# Nanobody replacements against a Burkholderiaceae nucleoside 2-deoxyribosyltransferase

Target sequence: MKLYLAGPMTGLSKLNLRAFHEEAARLRAMGYEIANPVEFNVDRNAGWQACMRVDIPELVKCDGVRMLGDWESSPDATLERHIAMKLGMKVEYARQMMV

Starting nanobody, numbered sequentially along the chain: EVQLVESGGGLVQPGGSLRLSCAASGRTSNIDYMAWFRQAPGQEREFVAGIFVDDGKTLYADSVRGRFTNSRDNSKNTLYLQMNSLRAEDTAVYYCAAWAEVYSSSSGTYTIALYWGQGTLVTVSS

Here is the predicted structure of the unmutated complex.
Amino acid sequence: MKLYLAGPMTGLSKLNLRAFHEEAARLRAMGYEIANPVEFNVDRNAGWQACMRVDIPELVKCDGVRMLGDWESSPDATLERHIAMKLGMKVEYARQMMV
Amino acid sequence: EVQLVESGGGLVQPGGSLRLSCAASGRTSNIDYMAWFRQAPGQEREFVAGIFVDDGKTLYADSVRGRFTNSRDNSKNTLYLQMNSLRAEDTAVYYCAAWAEVYSSSSGTYTIALYWGQGTLVTVSS
Repeated sequence: MKLYLAGPMTGLSKLNLRAFHEEAARLRAMGYEIANPVEFNVDRNAGWQACMRVDIPELVKCDGVRMLGDWESSPDATLERHIAMKLGMKVEYARQMMV
Repeated sequence: EVQLVESGGGLVQPGGSLRLSCAASGRTSNIDYMAWFRQAPGQEREFVAGIFVDDGKTLYADSVRGRFTNSRDNSKNTLYLQMNSLRAEDTAVYYCAAWAEVYSSSSGTYTIALYWGQGTLVTVSS
């Protein structure tokens, strides 16, 4: 089962890198295959459209999406969730949002 | 700009050991995270191990946990991967990667750039 990680990245210190790498490692230890956007070969300085042109194809190849904490504050993560829902993909959430 | 150079690959028997090195040069003071990835023929590149520079926390793929040890010498900006109990399925080209903060004059903010090494081949064969 392959999951795409979605969460706030843009405008955060270090692109929220630690949250993405830690969640990827946790899920990989559980046997998941993970599409982790901070691992994609894309120049994050090339602009939003260039990044999304790399991210969306990787998202739609997955079986589901894992929403990181505070995803609601991220327009890009919210869009990715919306795409996943419309395609009938699994949508999973980090437990932190349940507080 | 960061340059990464891997070394230490080679041919080894199953059950054997190798130690890979990744020497970082250039603007290395802004590196936040370093990792090893590997790619076998016909496979996607897969995560092996990572280390956060600030606190030394290490992350491992389930397939290598307990057999591989990731470590970093901060004074030499060198990442190491000690690989023990090697198996045929560990055969791959091993790549070093580094995430470093860079200033973007076009955006007026700091962002993260991802740098890759050229890779070093590890072959585990009887």

All structures and binding effects described here were inferred by computation, not observed in experiments.

## Trial 1: F52→Q

F52→Q in CDR2 was computed to be strongly unfavorable. The phenylalanine had rested against R18 and E22, about one turn apart on a target helix, and with glutamine no reliable binding pose emerged. Although both target residues are charged, their side chains have hydrocarbon stems, which a flat ring probably covered better than a flexible amide could. The starting design remained the parent sequence.

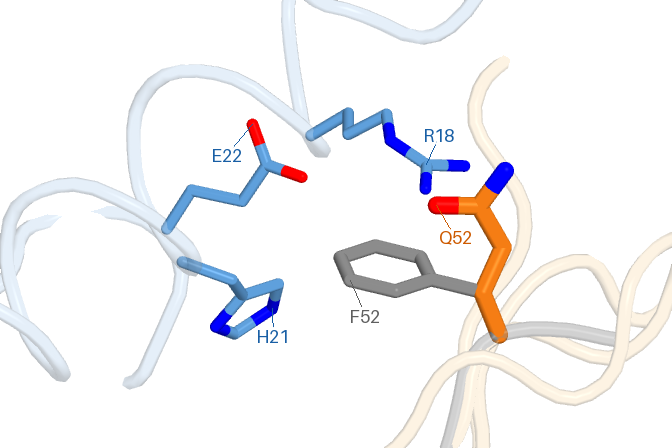
F52→Q laid onto the earlier design's pose, with the old side chain in gray, the new one in orange and target R18, H21 and E22 in blue. Only one of the repeated predictions is pictured each time, with dashes for its possible hydrogen bonds; the text counts only contacts that most of the models share.

## Trial 2: D32→Q and F52→E

Combining D32→Q in CDR1 with F52→E was also computed to be highly unfavorable. D32 had formed a salt bridge with target K14, which neutral glutamine cannot do, while E52 put an acid where the ring had lain beside target R18 and E22. The complex could not be modelled with confidence, and the blame could not be divided between the replacements. Neither was kept.

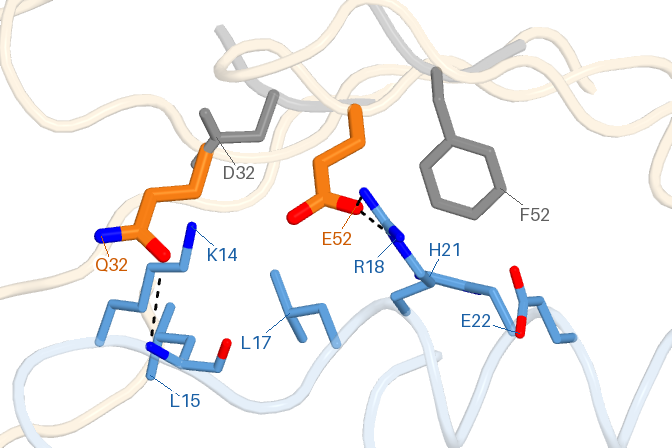
F52→E and D32→Q, shown with target K14, L15, L17, R18, H21 and E22.

## Trial 3: D32→Q and W99→M

D32→Q, this time with W99→M in CDR3, gave a large unfavorable change in computed binding. W99 had touched target L17, H21 and E39 and hydrogen-bonded to the backbone of target V38. Methionine is hydrophobic but lacks a broad, rigid face, so it may have filled that space poorly. The charge at position 32 was removed too, and no dependable pose was available to separate the effects. The pair was dropped.

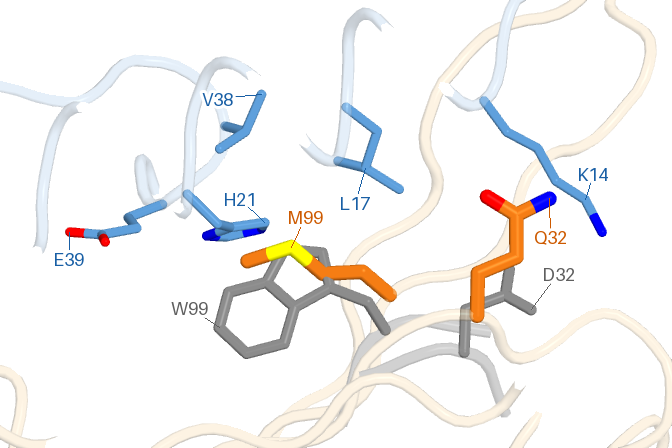
W99→M and D32→Q near target K14, L17, H21, V38 and E39.

## Trial 4: L114→R

On its own, L114→R in CDR3 was computed to be very unfavorable. The leucine had lain against target E39, so an arginine might have seemed a natural salt-bridge partner, yet the variant had no convincing pose. The site may have needed compact nonpolar packing more than an opposite charge. Leucine stayed.

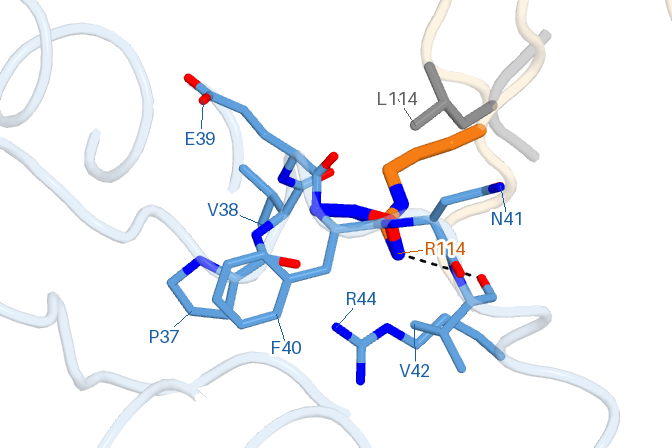
L114→R beside the target stretch from P37 to V42, along with R44.

## Trial 5: D55→Y and L114→Y

The computed effect of D55→Y in CDR2 together with L114→Y was sharply unfavorable. The first removed an acid that had paired with target R18, and the second put a larger ring where leucine had met target E39. Lost charge pairing, crowding or both could explain why no trustworthy pose was found. The parent sequence was unchanged.

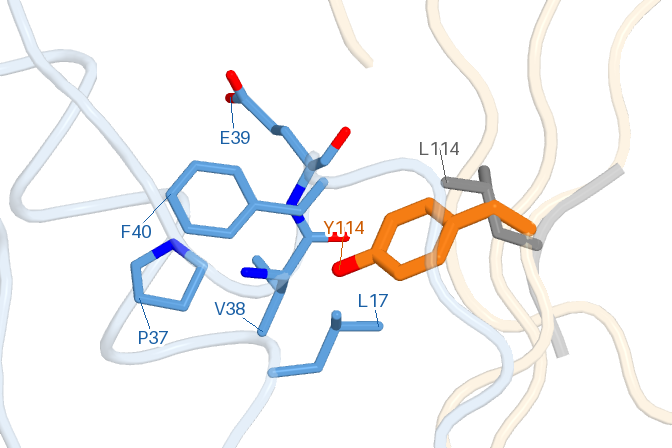
L114→Y laid onto the earlier design's pose, with target L17, P37, V38, E39 and F40.

## Trial 6: S106→R and S107→L

S106→R and S107→L, both in CDR3, were computed to be favorable. Neither serine had made steady contact with the target. Afterwards L107 packed against target N45, and R106 grazed target N45 and A46. The longer side chains apparently let the loop reach surface it had left unused, which may have outweighed the loss of a salt bridge between framework E44 and target K2. Both replacements entered the parent sequence.

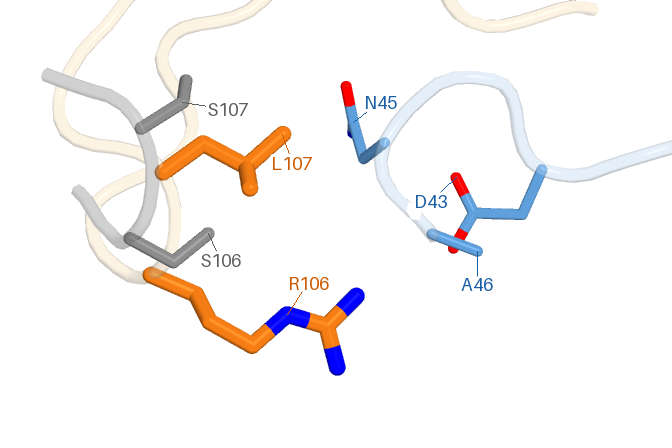
S106→R and S107→L next to target D43, N45 and A46.

## Trial 7: F52→M and I112→K

Pairing F52→M with I112→K in CDR3 was computed to be heavily unfavorable. Methionine took away the ring that had covered target R18 and E22. I112 had packed against target K14 and L15, so lysine brought a positive charge to a site beside another lysine and a hydrophobic residue. Either change could have been damaging, but the pose was too uncertain to tell, and both were discarded.

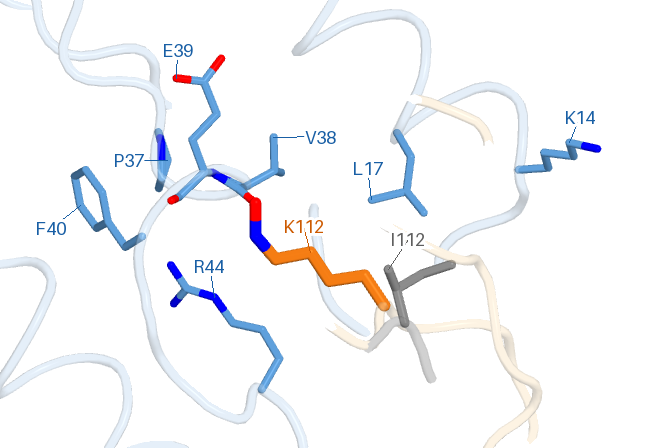
I112→K among target K14, L17, P37, V38, E39, F40 and R44.

## Trial 8: F52→T and K57→H

For F52→T with K57→H, both in CDR2, the computed result was unfavorable by a wide margin. K57 had formed a salt bridge with target E22 while lying near the like charge of target R18. A mostly neutral histidine would be expected to ease that repulsion but give up the bridge, and threonine offered far less packing surface than phenylalanine. No credible pose resulted, and the parent sequence stood.

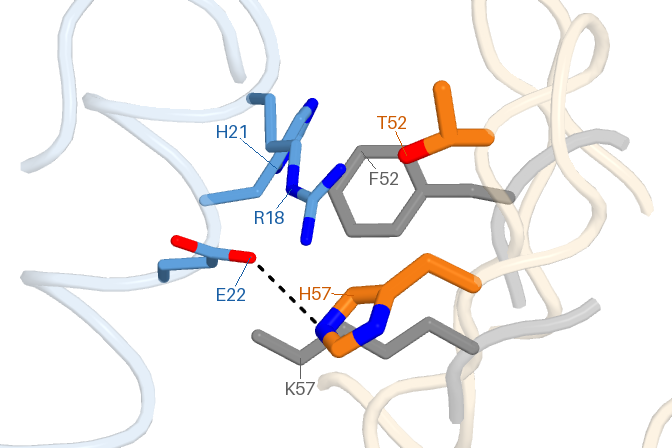
K57→H and F52→T facing target R18, H21 and E22.

## Trial 9: L107→T and T111→Q

The CDR3 pair L107→T and T111→Q was computed to be unfavorable. Both original residues had packed against target N45. Q111 still did, whereas the shorter T107 no longer held any steady target contact. That pointed to lost reach at position 107, although the glutamine could also have contributed. Neither was carried forward.

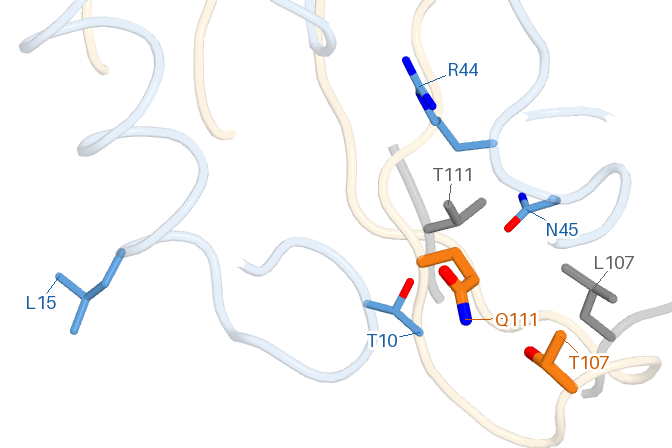
T111→Q and L107→T with target T10, L15, R44 and N45.

## Trial 10: S104→D

S104→D in CDR3 came out as unfavorable in the computation. Serine had only brushed target N45, while aspartate packed against it, and the salt bridge from framework E44 to target K2 returned. These added contacts did not explain the result. One possibility was the cost of partly shielding a charge from water next to a neutral partner. Serine was retained.

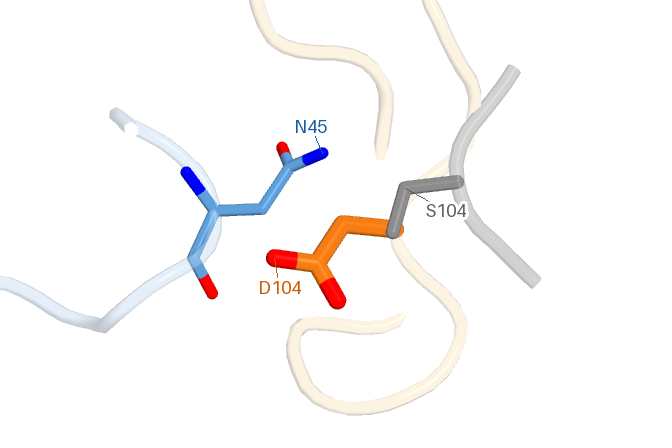
S104→D beside target N45.

## Trial 11: S104→K

The opposite charge, S104→K, was likewise computed to be unfavorable. Lysine touched target N45 as lightly as serine had, so the contacts again offered little explanation. With both an acid and a base faring worse, the position seemed to prefer a small, uncharged residue, and S104 stayed in the parent sequence.

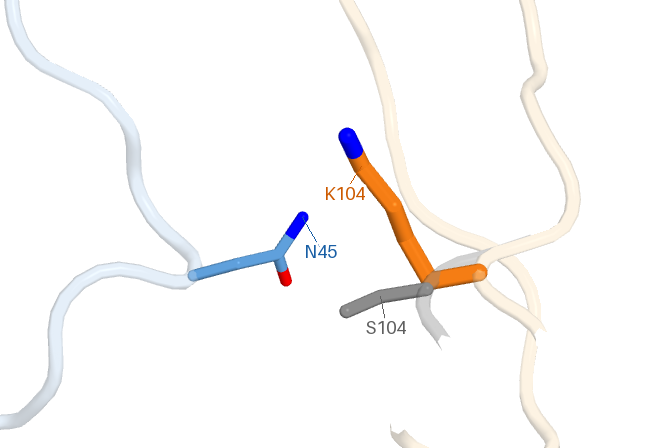
S104→K and the nearby target residue N45.

## Trial 12: F52→Y

F52→Y was computed to be strongly unfavorable, even though it added only a hydroxyl. Phenylalanine's packing on target R18 and E22 gave way to a complex with no reliable pose. An aromatic ring was evidently not enough, perhaps because the hydroxyl had no room or no hydrogen-bonding partner. Together with the glutamine result, this suggested a close fit specific to phenylalanine, which was kept.

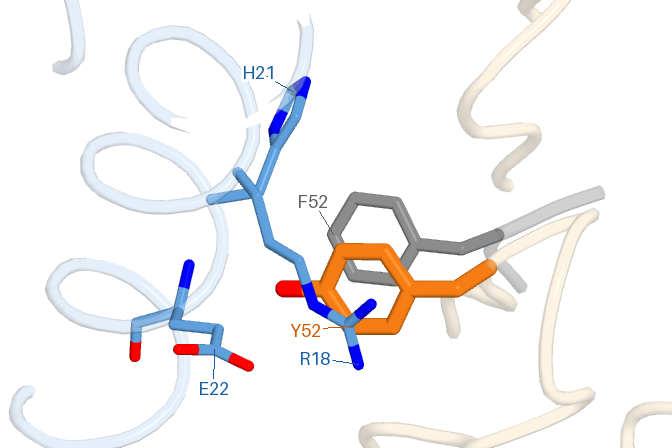
F52→Y against target R18, H21 and E22.

## Trial 13: L114→T

Computation placed L114→T on the unfavorable side. Where leucine had packed against target E39, threonine made only a glancing contact with target V38. The rest of the interface shifted: binder T109 gained a hydrogen bond to the backbone of target G11, and I112 reached target M9 and L17, but D32 and I112 both lost target K14, including the D32 salt bridge. Threonine was probably too small to replace leucine's packing, though it cost less than arginine had. It was not adopted.

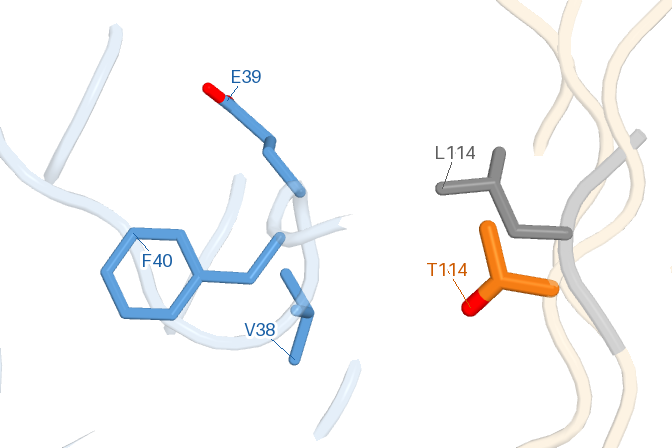
L114→T near target V38, E39 and F40.

## Trial 14: D32→E and R106→S

D32→E with the reversion R106→S was computed to be about neutral. E32 still touched target K14 but did not form the salt bridge, and S106 skimmed target N45 and G47 much as arginine had skimmed N45 and A46. Elsewhere, L107 gained contact with target G47 and I112 lost target K14. Unless opposing effects cancelled, neither the bridge nor the arginine was essential, hinting that L107 had mattered more than R106 in trial 6. The parent sequence kept D32 and R106.

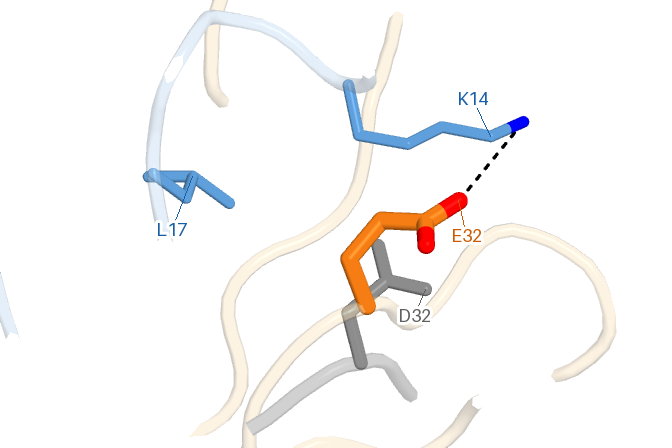
D32→E shown with target K14 and L17.

## Trial 15: W99→F and E101→Q

Together, W99→F and E101→Q in CDR3 were computed to be favorable. F99 gave up tryptophan's contact with target L17 and its hydrogen bond to the V38 backbone, but packed against target H21, V38 and E39. E101 had made only marginal contact with target K14 in the parent sequence. Q101 settled against target K14, L15 and L17 and hydrogen-bonded to the L15 backbone.

Nearby, binder T109 picked up contact with target T10 and a hydrogen bond to the G11 backbone, and L107 reached target G47. D32 and I112 lost target K14, salt bridge included. A smaller ring and a neutral amide, which can donate hydrogen bonds as glutamate cannot, plausibly let CDR3 sit more snugly. Neither replacement was tested alone, and both joined the parent sequence.

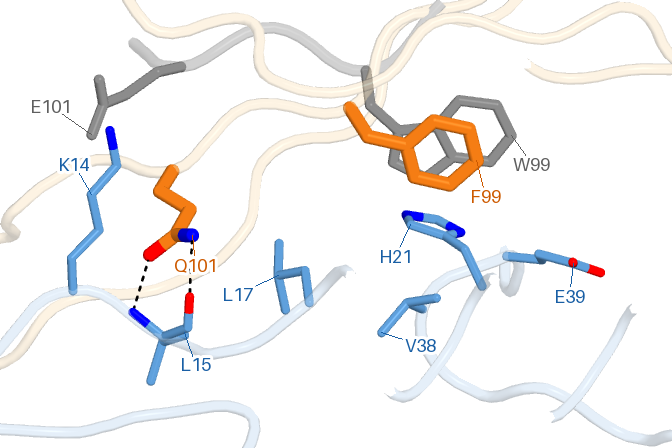
W99→F and E101→Q with target K14, L15, L17, H21, V38 and E39.

## Trial 16: D32→Y

The single replacement D32→Y was computed to be favorable. Having lost its salt bridge, D32 had been left just brushing target L17. Tyrosine packed against L17 and H21 on the target helix and hydrogen-bonded to H21, while F99 lost its contact with target V38. A ring with a polar tip likely suited this leucine and histidine pair better than a short, unpaired acid. Y32 was carried forward.

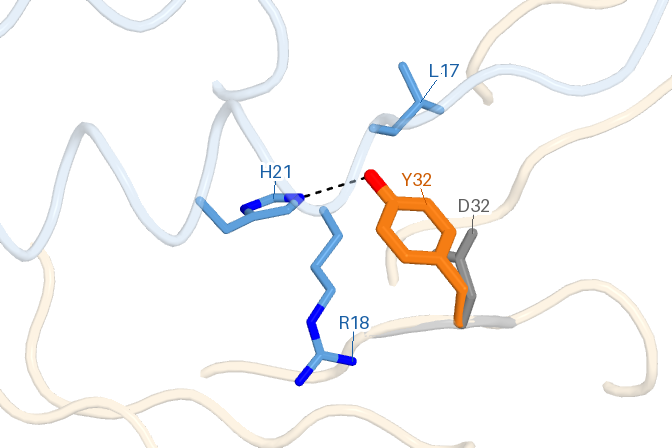
D32→Y alongside target L17, R18 and H21.

## Trial 17: I31→V and Y32→D

Making I31→V and Y32→D in CDR1 had an unfavorable computed effect. Position 31 had no steady target contact with either residue. The restored aspartate had none either, giving up tyrosine's packing on target L17 and H21 and the hydrogen bond to H21. This agreed with the preceding trial, although an indirect effect of valine could not be excluded. The parent sequence was left as it was.

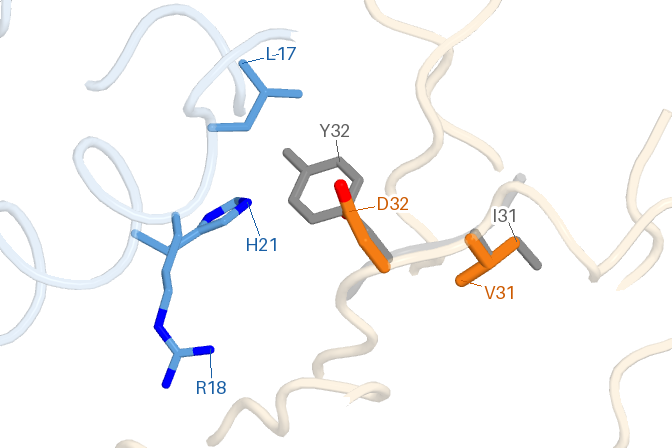
Y32→D and I31→V with target L17, R18 and H21.

## Trial 18: F52→W and Q101→Y

F52→W combined with Q101→Y was computed to be markedly unfavorable. W52 touched the same target residues as F52 had: R18, H21 and E22. Y101 kept target K14 and L17 but lost L15, and its hydrogen bond went to the target L12 backbone instead. Binder Y110 lost its packing on target L12, S13 and K14, while Y32 gained target K14 and R106 gained target A46. The bulkier Y101 may have displaced Y110 from that loop, but given the sensitivity of position 52, tryptophan could have shared the blame. Both were rejected.

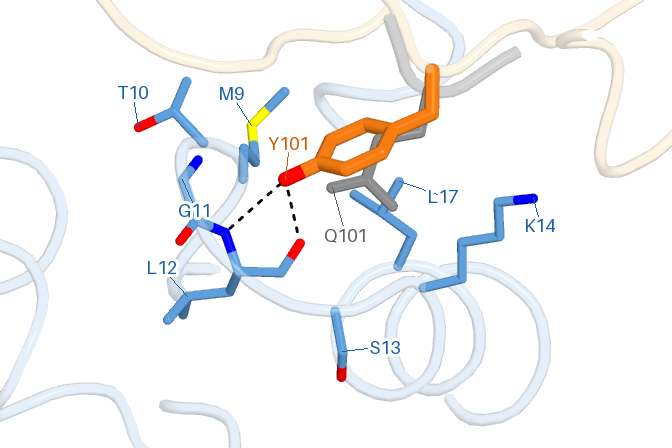
Q101→Y beside the target loop from M9 to K14, along with L17.

## The final design

The best design overall came from trial 16 and carried D32→Y, W99→F, E101→Q, S106→R and S107→L. Its predicted binding was far more favorable than that of the starting design, and its interface was modelled with confidence.

Final sequence: EVQLVESGGGLVQPGGSLRLSCAASGRTSNIYYMAWFRQAPGQEREFVAGIFVDDGKTLYADSVRGRFTNSRDNSKNTLYLQMNSLRAEDTAVYYCAAFAQVYSSRLGTYTIALYWGQGTLVTVSS

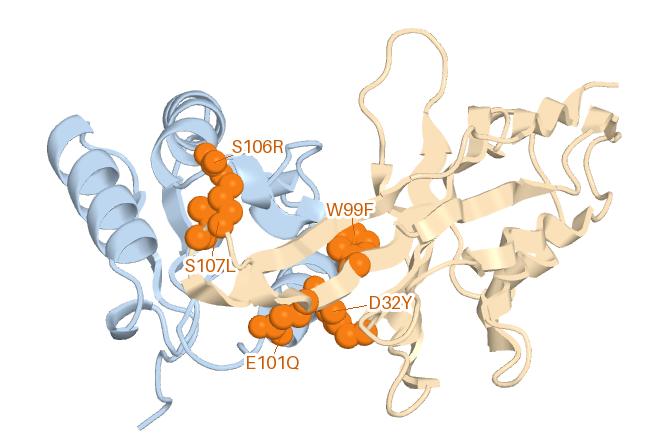
The whole final complex, with the target in pale blue, the binder in pale orange and the side chains that differ from the start as orange spheres.

## What this target wanted from a binder

On the target helix bearing L17, R18, H21 and E22, the predictions favored aromatic packing bordered by complementary charges. Binder F52 was the clearest requirement, since every variant that changed it fared far worse, including glutamine and tyrosine alone. Y32 supplied packing and a hydrogen bond to target H21. Binder D54 and D55 paired with target R18, and K57 with target E22, though their individual value was never isolated.

Around target E39, the predictions favored nonpolar side chains of suitable size: leucine at 114 and a ring at 99, where phenylalanine did well in combination with Q101. The target loop from T10 to L15 was held by neutral residues able to hydrogen-bond to its backbone, namely Q101, T109 and Y110. Near target N45, the preferred arrangement was a small, uncharged S104 and a leucine long enough to reach from 107, with R106 apparently less important.

The predictions argued against altering F52, putting arginine or threonine at 114, or charging position 104. They also cautioned against choosing a residue merely for an opposite charge nearby, since the favored design gave up salt bridges to target K2 and K14 while gaining packing and hydrogen bonds.